# Side-chain swaps in a minibinder against RsfS

The starting design is a 73-residue minibinder that lays two of its three helices against the bacterial ribosomal silencing factor RsfS. All structures and binding outcomes here come from computation, and none has been measured.

Target sequence: MNSQELALKTANLILQKKGLNILVMDLRELTTVTDFFVIASASSDTQVKAIADFVKEETKKIDERPWHNEGYSNLSWVLLDFVNVVVHIFLDDTRKFYNLEGLWADAEVTEVKD

Starting binder: RNLFEQTGNANDPEALAISIHILVDRAEKSDDKASRKRVARHVIKFLRDFIEEKGSTEDYQKVLAYAEELLAQ

Folding the sequences together gives this model.
């Protein structure tokens, strides 16, 4: 599965689990260290975990596993690193505070909605 | 002692420092110098702006210094 397909797959999985404000950021013109960020909001720490677990479980079925993950201890920001796709799931207030999408403000961004 | 162990000890969400450290670490290990410098420039601009608006921690200063060193190479 190429990195664009994986990015869209993870974004749609987040949508299925009621993730909000889902962005796919294309970094391929900006860097070679990764291809896409997928950024989404959740309304509670329980939902952050539910979304992150669902993404991990469903991508495992297609032989895509994160080589690294962070944030499970406090669930305000969970990171799932699939190498060429990095998924970020935030509590909404945490997302607003850090404004991670500003790091790559010049990236092409696709919003994933119903 | 790596940045993850330092940030992992804090109760504050250190997720920004962790997320940026992952990118800078990959950039340092990359053979593509142009891509490496571009990551460093993005990180430096973002962290300087963030620190100016929200304040700094020792961890943010360490990551900023790392990115500055990478850009100077």
């Amino acid at each position: 599965m190429n990195s664009q397909e994986l990015a869209l797959k993870t974004a749609n999985l987040i949508l299925q689990k009621k993730g909000l404000n889902i962005l796919v950021m294309d970094l391929r013109e900006l860097t070679t260290v990764t291809d896409f960020f997928v950024i989404a909001s959740a309304s509670s720490d329980t939902q952050v975990k539910a979304i992150a677990d669902f993404v991990k479980e469903e991508t495992k079925k297609i032989d895509e596993r994160p080589w690294h993950n962070e944030g499970y201890s406090n669930l305000s920001w969970v990171l799932l690193d699939f190498v060429n796709v990095v998924v970020h799931i935030f509590l909404d207030d945490t997302r607003k505070f850090y404004n991670l999408e500003g790091l790559w403000a010049d990236a092409e961004v696709t919003e994933v909605k119903d | 002692r790596n940045l993850f162990e330092q940030t992992g000890n804090a109760n504050d969400p250190e997720a920004l420092a962790i997320s940026i450290h992952i990118l800078v670490d990959r950039a340092e290990k990359s053979d593509d110098k142009a891509s490496r410098k571009r990551v460093a420039r993005h990180v430096i601009k973002f962290l300087r702006d963030f620190i100016e608006e929200k304040g700094s921690t020792e961890d943010y200063q360490k990551v900023l210094a790392y990115a500055e060193e990478l850009l100077a190479q």

Binder helix 1 crosses the target's strands, meeting F37, E70, W77, L79 and D81. Helix 2 runs from the target loop at L30 to V33, past target W104 and D106, to target F97 and Y98. Each variant is built on the best design so far, called the parent sequence, and its swaps are kept only if it outranks that parent.

## E5P+S35D

Binder E5 lies in a loop without lasting target contact, while S35, in helix 2, hydrogen-bonds to target T31 and T32. The binder with E5P+S35D is predicted to bind more avidly than the start, and it becomes the parent sequence.

D35 keeps those bonds and also rests against target T31, while P5 stays unengaged. A carboxylate may suit the threonine hydroxyls, and proline may stiffen the binder's loop, but their effects cannot be separated.

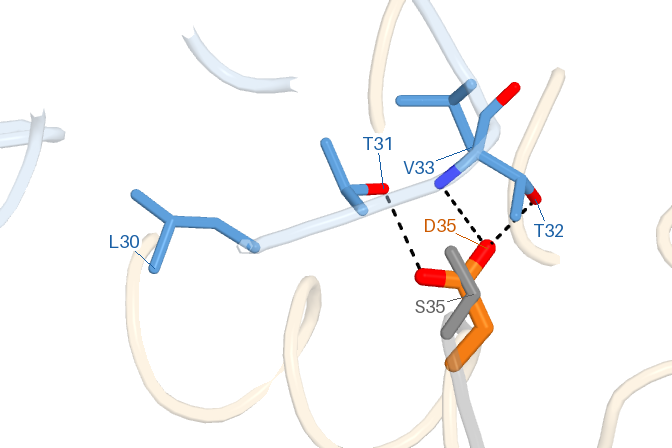
S35D beside target T31 and T32, with the old side chain gray, the new one orange and target residues blue. Only one of the repeated predictions is pictured each time, with dashes for its possible hydrogen bonds; only those that persist from model to model count as bonds in the text.

## D35V

Valine replaces the binder aspartate that bonds to target T31 and T32. Relative to the parent sequence, predicted binding deteriorates sharply, and no reliable bound arrangement emerges. Valine's side chain cannot hydrogen-bond, which probably leaves this polar target loop without a suitable partner.

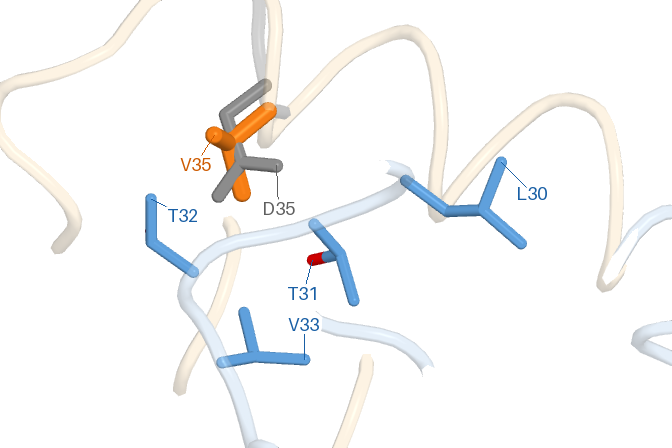
D35V beside the target loop from L30 to V33.

## L23W+R38W

Binder L23, in helix 1, touches target F37, and R38, in helix 2, hydrogen-bonds to the backbone of target L30. The prediction classes this variant as strongly affinity-reducing, with its placement uncertain. Tryptophan may be too large at 23 or miss the backbone bond at 38; either swap could be responsible.

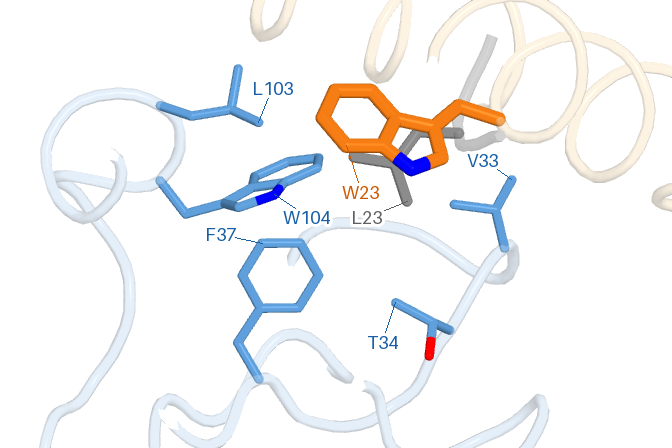
L23W among target V33, F37, L103 and W104.

## V39S+K54R

Along binder helix 2, V39 meets target V33 and K54 lies against target F97. The binder with V39S+K54R is expected to bind far less avidly than the parent sequence, and it finds no convincing position. Arginine largely preserves lysine's character, so lost hydrophobic contact at 39 is the likelier cause, though it is not isolated.

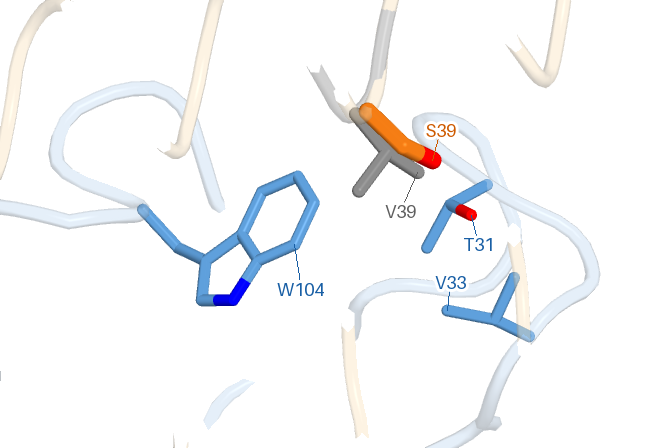
V39S near target T31, V33 and W104.

## S19A+D25N+H42Y

In binder helix 1, S19 touches target W77 and D25 has no regular partner. Binder H42, in helix 2, sits against target L103 and W104 and hydrogen-bonds to D106. With these swaps, computed binding falls steeply.

The complex is too uncertain to show new contacts. Tyrosine may overshoot the bond that histidine makes, although the other swaps could also contribute.

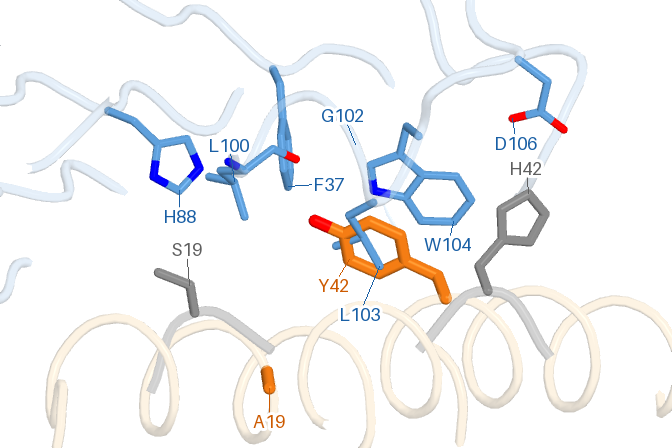
H42Y and S19A with target F37, L103, W104 and D106.

## I18K

Binder I18, in helix 1, leans on target E70. The swap to lysine is predicted to be affinity-enhancing, and it joins the parent sequence.

K18 forms a salt bridge with target E70, while binder R26 loses its packing against target V83. Pairing the acid with a positive charge plausibly accounts for the gain.

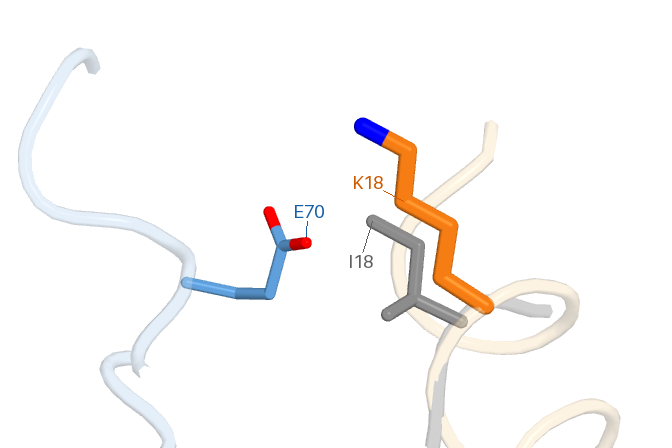
I18K next to target E70.

## K18Y+K54W

Aromatic rings replace the binder lysines that pair with target E70 and lie on target F97. The resulting binder is modelled as binding much less avidly than the parent sequence.

Y18 spreads over target H68, E70 and L79 and hydrogen-bonds to D81, while W54 adds a bond to the backbone of target F97. However, the salt bridge disappears, binder L23 leaves target F37, and binder F46 leaves target N99 and G102. The rings may gain local contacts at the expense of the overall fit.

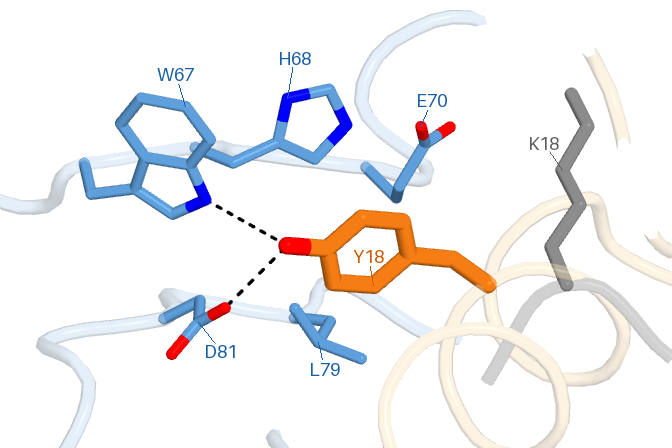
K18Y among target H68, E70, L79 and D81.

## H42W+F46Q

Binder H42 bonds to target D106, and F46, a helical turn away, covers target N99, L100, G102 and L103. Compared with the parent sequence, predicted binding worsens greatly, leaving no dependable pose. Crowding at 42, loss of aromatic packing at 46, or both could explain this.

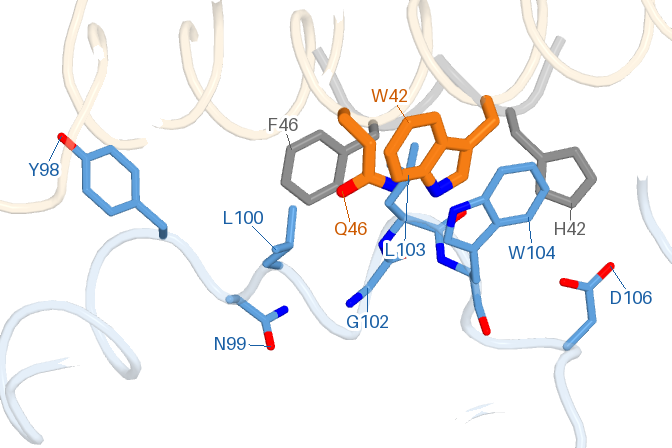
H42W and F46Q near target L100, L103, W104 and D106.

## D12S+A27L+K54I

In binder helix 1, D12 has no lasting contact and A27 only grazes target V33; binder K54 rests on target F97. This combination is computed to be severely affinity-reducing, and its binding geometry is unresolved. Leucine may lack room at 27, or branched isoleucine may fit poorly at 54, but no single cause is established.

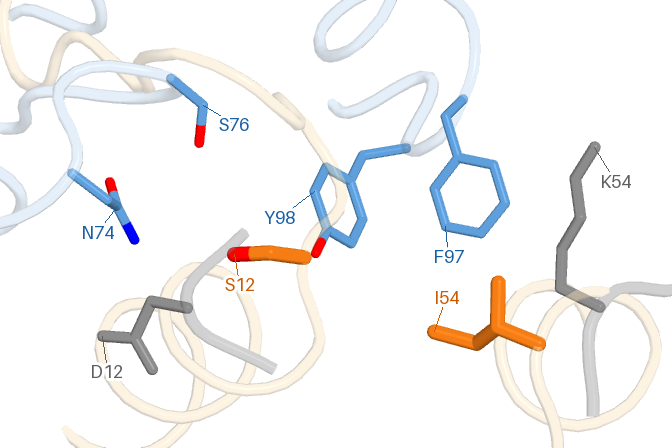
D12S and K54I with target N74, S76, F97 and Y98.

## L16Y+R26F

In binder helix 1, L16 nestles against target W77 and Y98. Binder R26 forms a salt bridge with target D81 and hydrogen-bonds to the target backbone at V33 and V83. The binder with L16Y+R26F is predicted to bind far more weakly than the parent sequence.

No trustworthy complex results. Phenylalanine can supply neither arginine's charge nor its hydrogen bonds, a likely cost, and tyrosine may add crowding at 16.

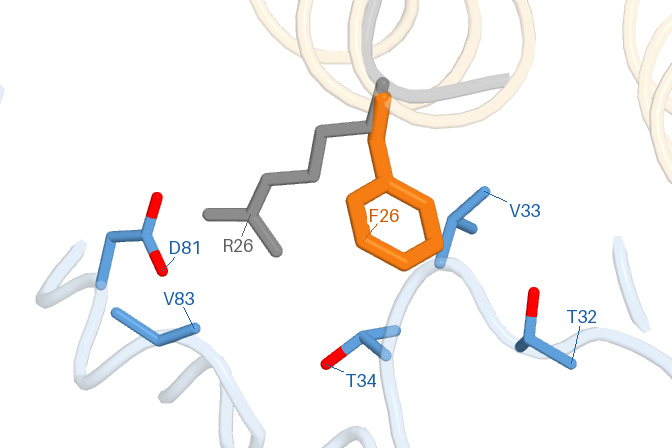
R26F among target V33, D81 and V83.

## S19T+R38L+K54I

Binder S19 touches target W77, R38 bonds to the backbone of target L30, and K54 meets target F97. With all three swapped, expected binding deteriorates markedly, and the binder cannot be placed with confidence. Leucine's side chain cannot make the backbone bond, and the β-branched threonine and isoleucine may strain their helices.

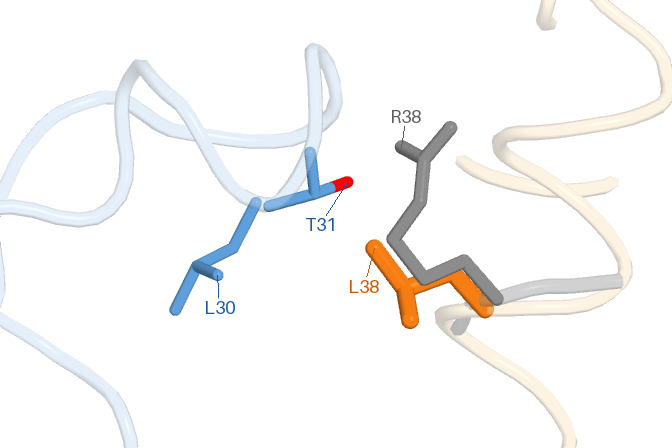
R38L beside target L30 and T31.

## N11W

Binder N11, a loop residue, just brushes target N74. The prediction classes N11W as affinity-reducing.

W11 contacts target E70, G71 and N74, and its backbone hydrogen-bonds to target S73 and N74. These added contacts do not explain the decline, though accommodating the ring might strain the loop.

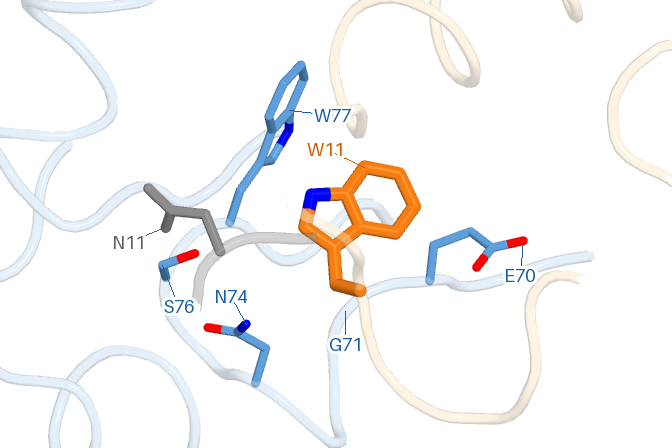
N11W near target E70, G71 and N74.

## V39I

This swap adds one carbon to binder V39, which sits on target V33. The binder with V39I is expected to bind far less avidly than the parent sequence.

I39 reaches target T31 as well as V33, and binder I22 gains contact with target L79, so the contacts show no obvious defect. Together with the serine variant, this suggests a site that wants a hydrophobic group of just valine's size.

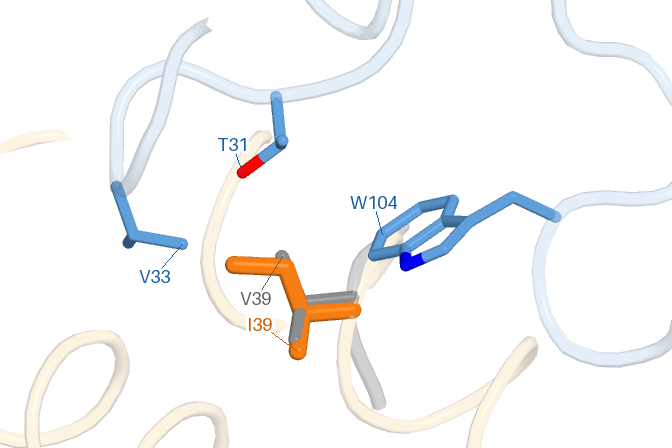
V39I beside target T31, V33 and W104.

## H42W

Here only binder H42 changes, where it touches target L103 and W104 and bonds to D106. Relative to the parent sequence, modelled binding drops drastically, with no credible pose.

Tryptophan is therefore damaging even without F46Q. As with tyrosine, the larger ring probably cannot match histidine's compact, hydrogen-bonded fit.

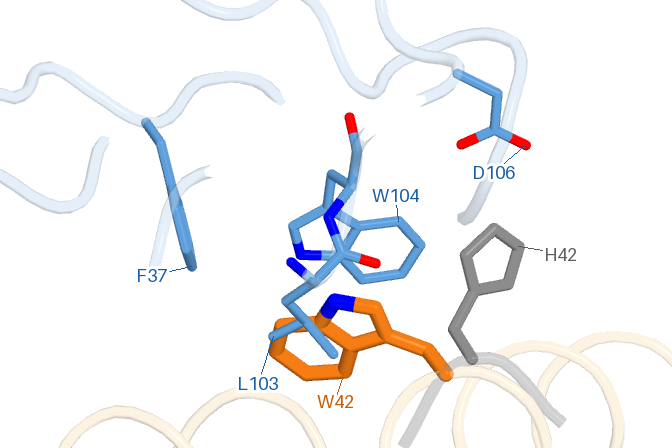
H42W among target F37, L103, W104 and D106.

## L3V

Binder L3 lies in the N-terminal loop and makes no sustained contact with the target. L3V is predicted to be strongly affinity-reducing. V3 makes none either, so the interface offers no explanation; an effect on the binder's own conformation is possible.

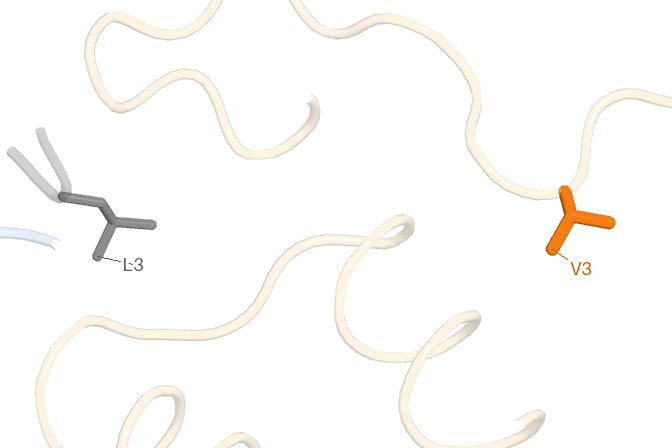
L3V in the binder, with no target residue near enough to show.

## D12P+K18I+Y60I

Binder D12, at the start of helix 1, has no steady partner, K18 pairs with target E70, and Y60, in helix 3, skims target Y98. The binder with D12P+K18I+Y60I is predicted to bind far more avidly than the parent sequence, which it replaces.

P12 settles against target T94 and Y98, I18 touches target E70 without a salt bridge, and I60 has no stable target contact. Binder Q6 now meets target H68 and binder T7 hydrogen-bonds to target E70, while binder S19 leaves target W77.

Proline may add packing and steady the helix start, letting the preceding loop take over as the polar partner of target E70. That could explain why lysine is dispensable here despite helping earlier, but no swap can be credited alone.

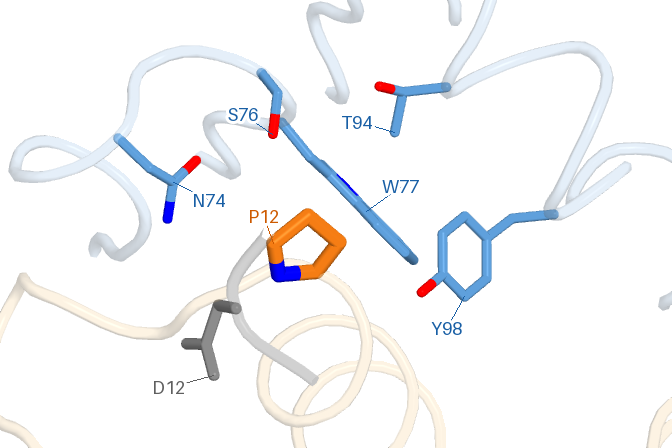
D12P with target W77, T94 and Y98.

## The final design and what RsfS wants

This last variant is the best overall, with predicted binding far stronger than at the start. It carries E5P+D12P+S35D+Y60I, position 18 having returned to isoleucine, and its interface is modelled with confidence.

Final binder: RNLFPQTGNANPPEALAISIHILVDRAEKSDDKADRKRVARHVIKFLRDFIEEKGSTEDIQKVLAYAEELLAQ

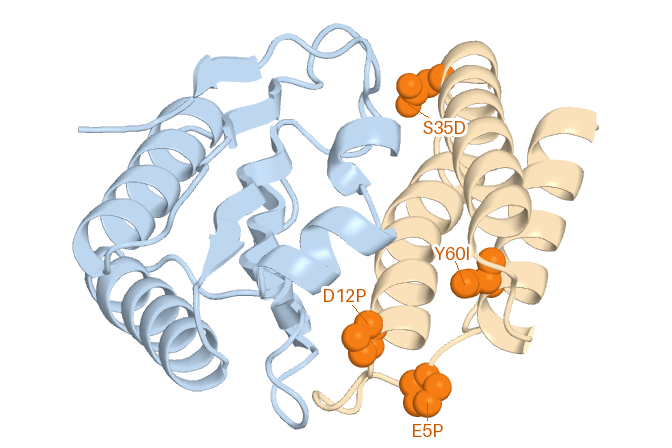
The final complex, with the target pale blue, the binder pale orange and side chains that differ from the start as orange spheres.

The predictions favor a closely fitted hydrophobic face: binder L16 on target W77 and Y98, L23 on target F37, V39 on target V33, F46 on target L100 and L103, and F50 on target F97 and Y98. Binder P12 extends this face. Of these positions, only 39 is probed alone.

Around that face, they favor matched polar groups: binder D35 for target T31 and T32, compact H42 for target D106, and probably R26 for target D81 and R38 for the target backbone at L30. Target E70 appears to want a polar partner, either lysine at binder position 18 or the binder loop around T7.

They disfavor valine at binder position 35, extra bulk at 39 or 42, and every variant tried that introduces a large aromatic ring. They also favor keeping binder L3, despite its lack of target contact. Added contacts alone are a poor guide to predicted affinity.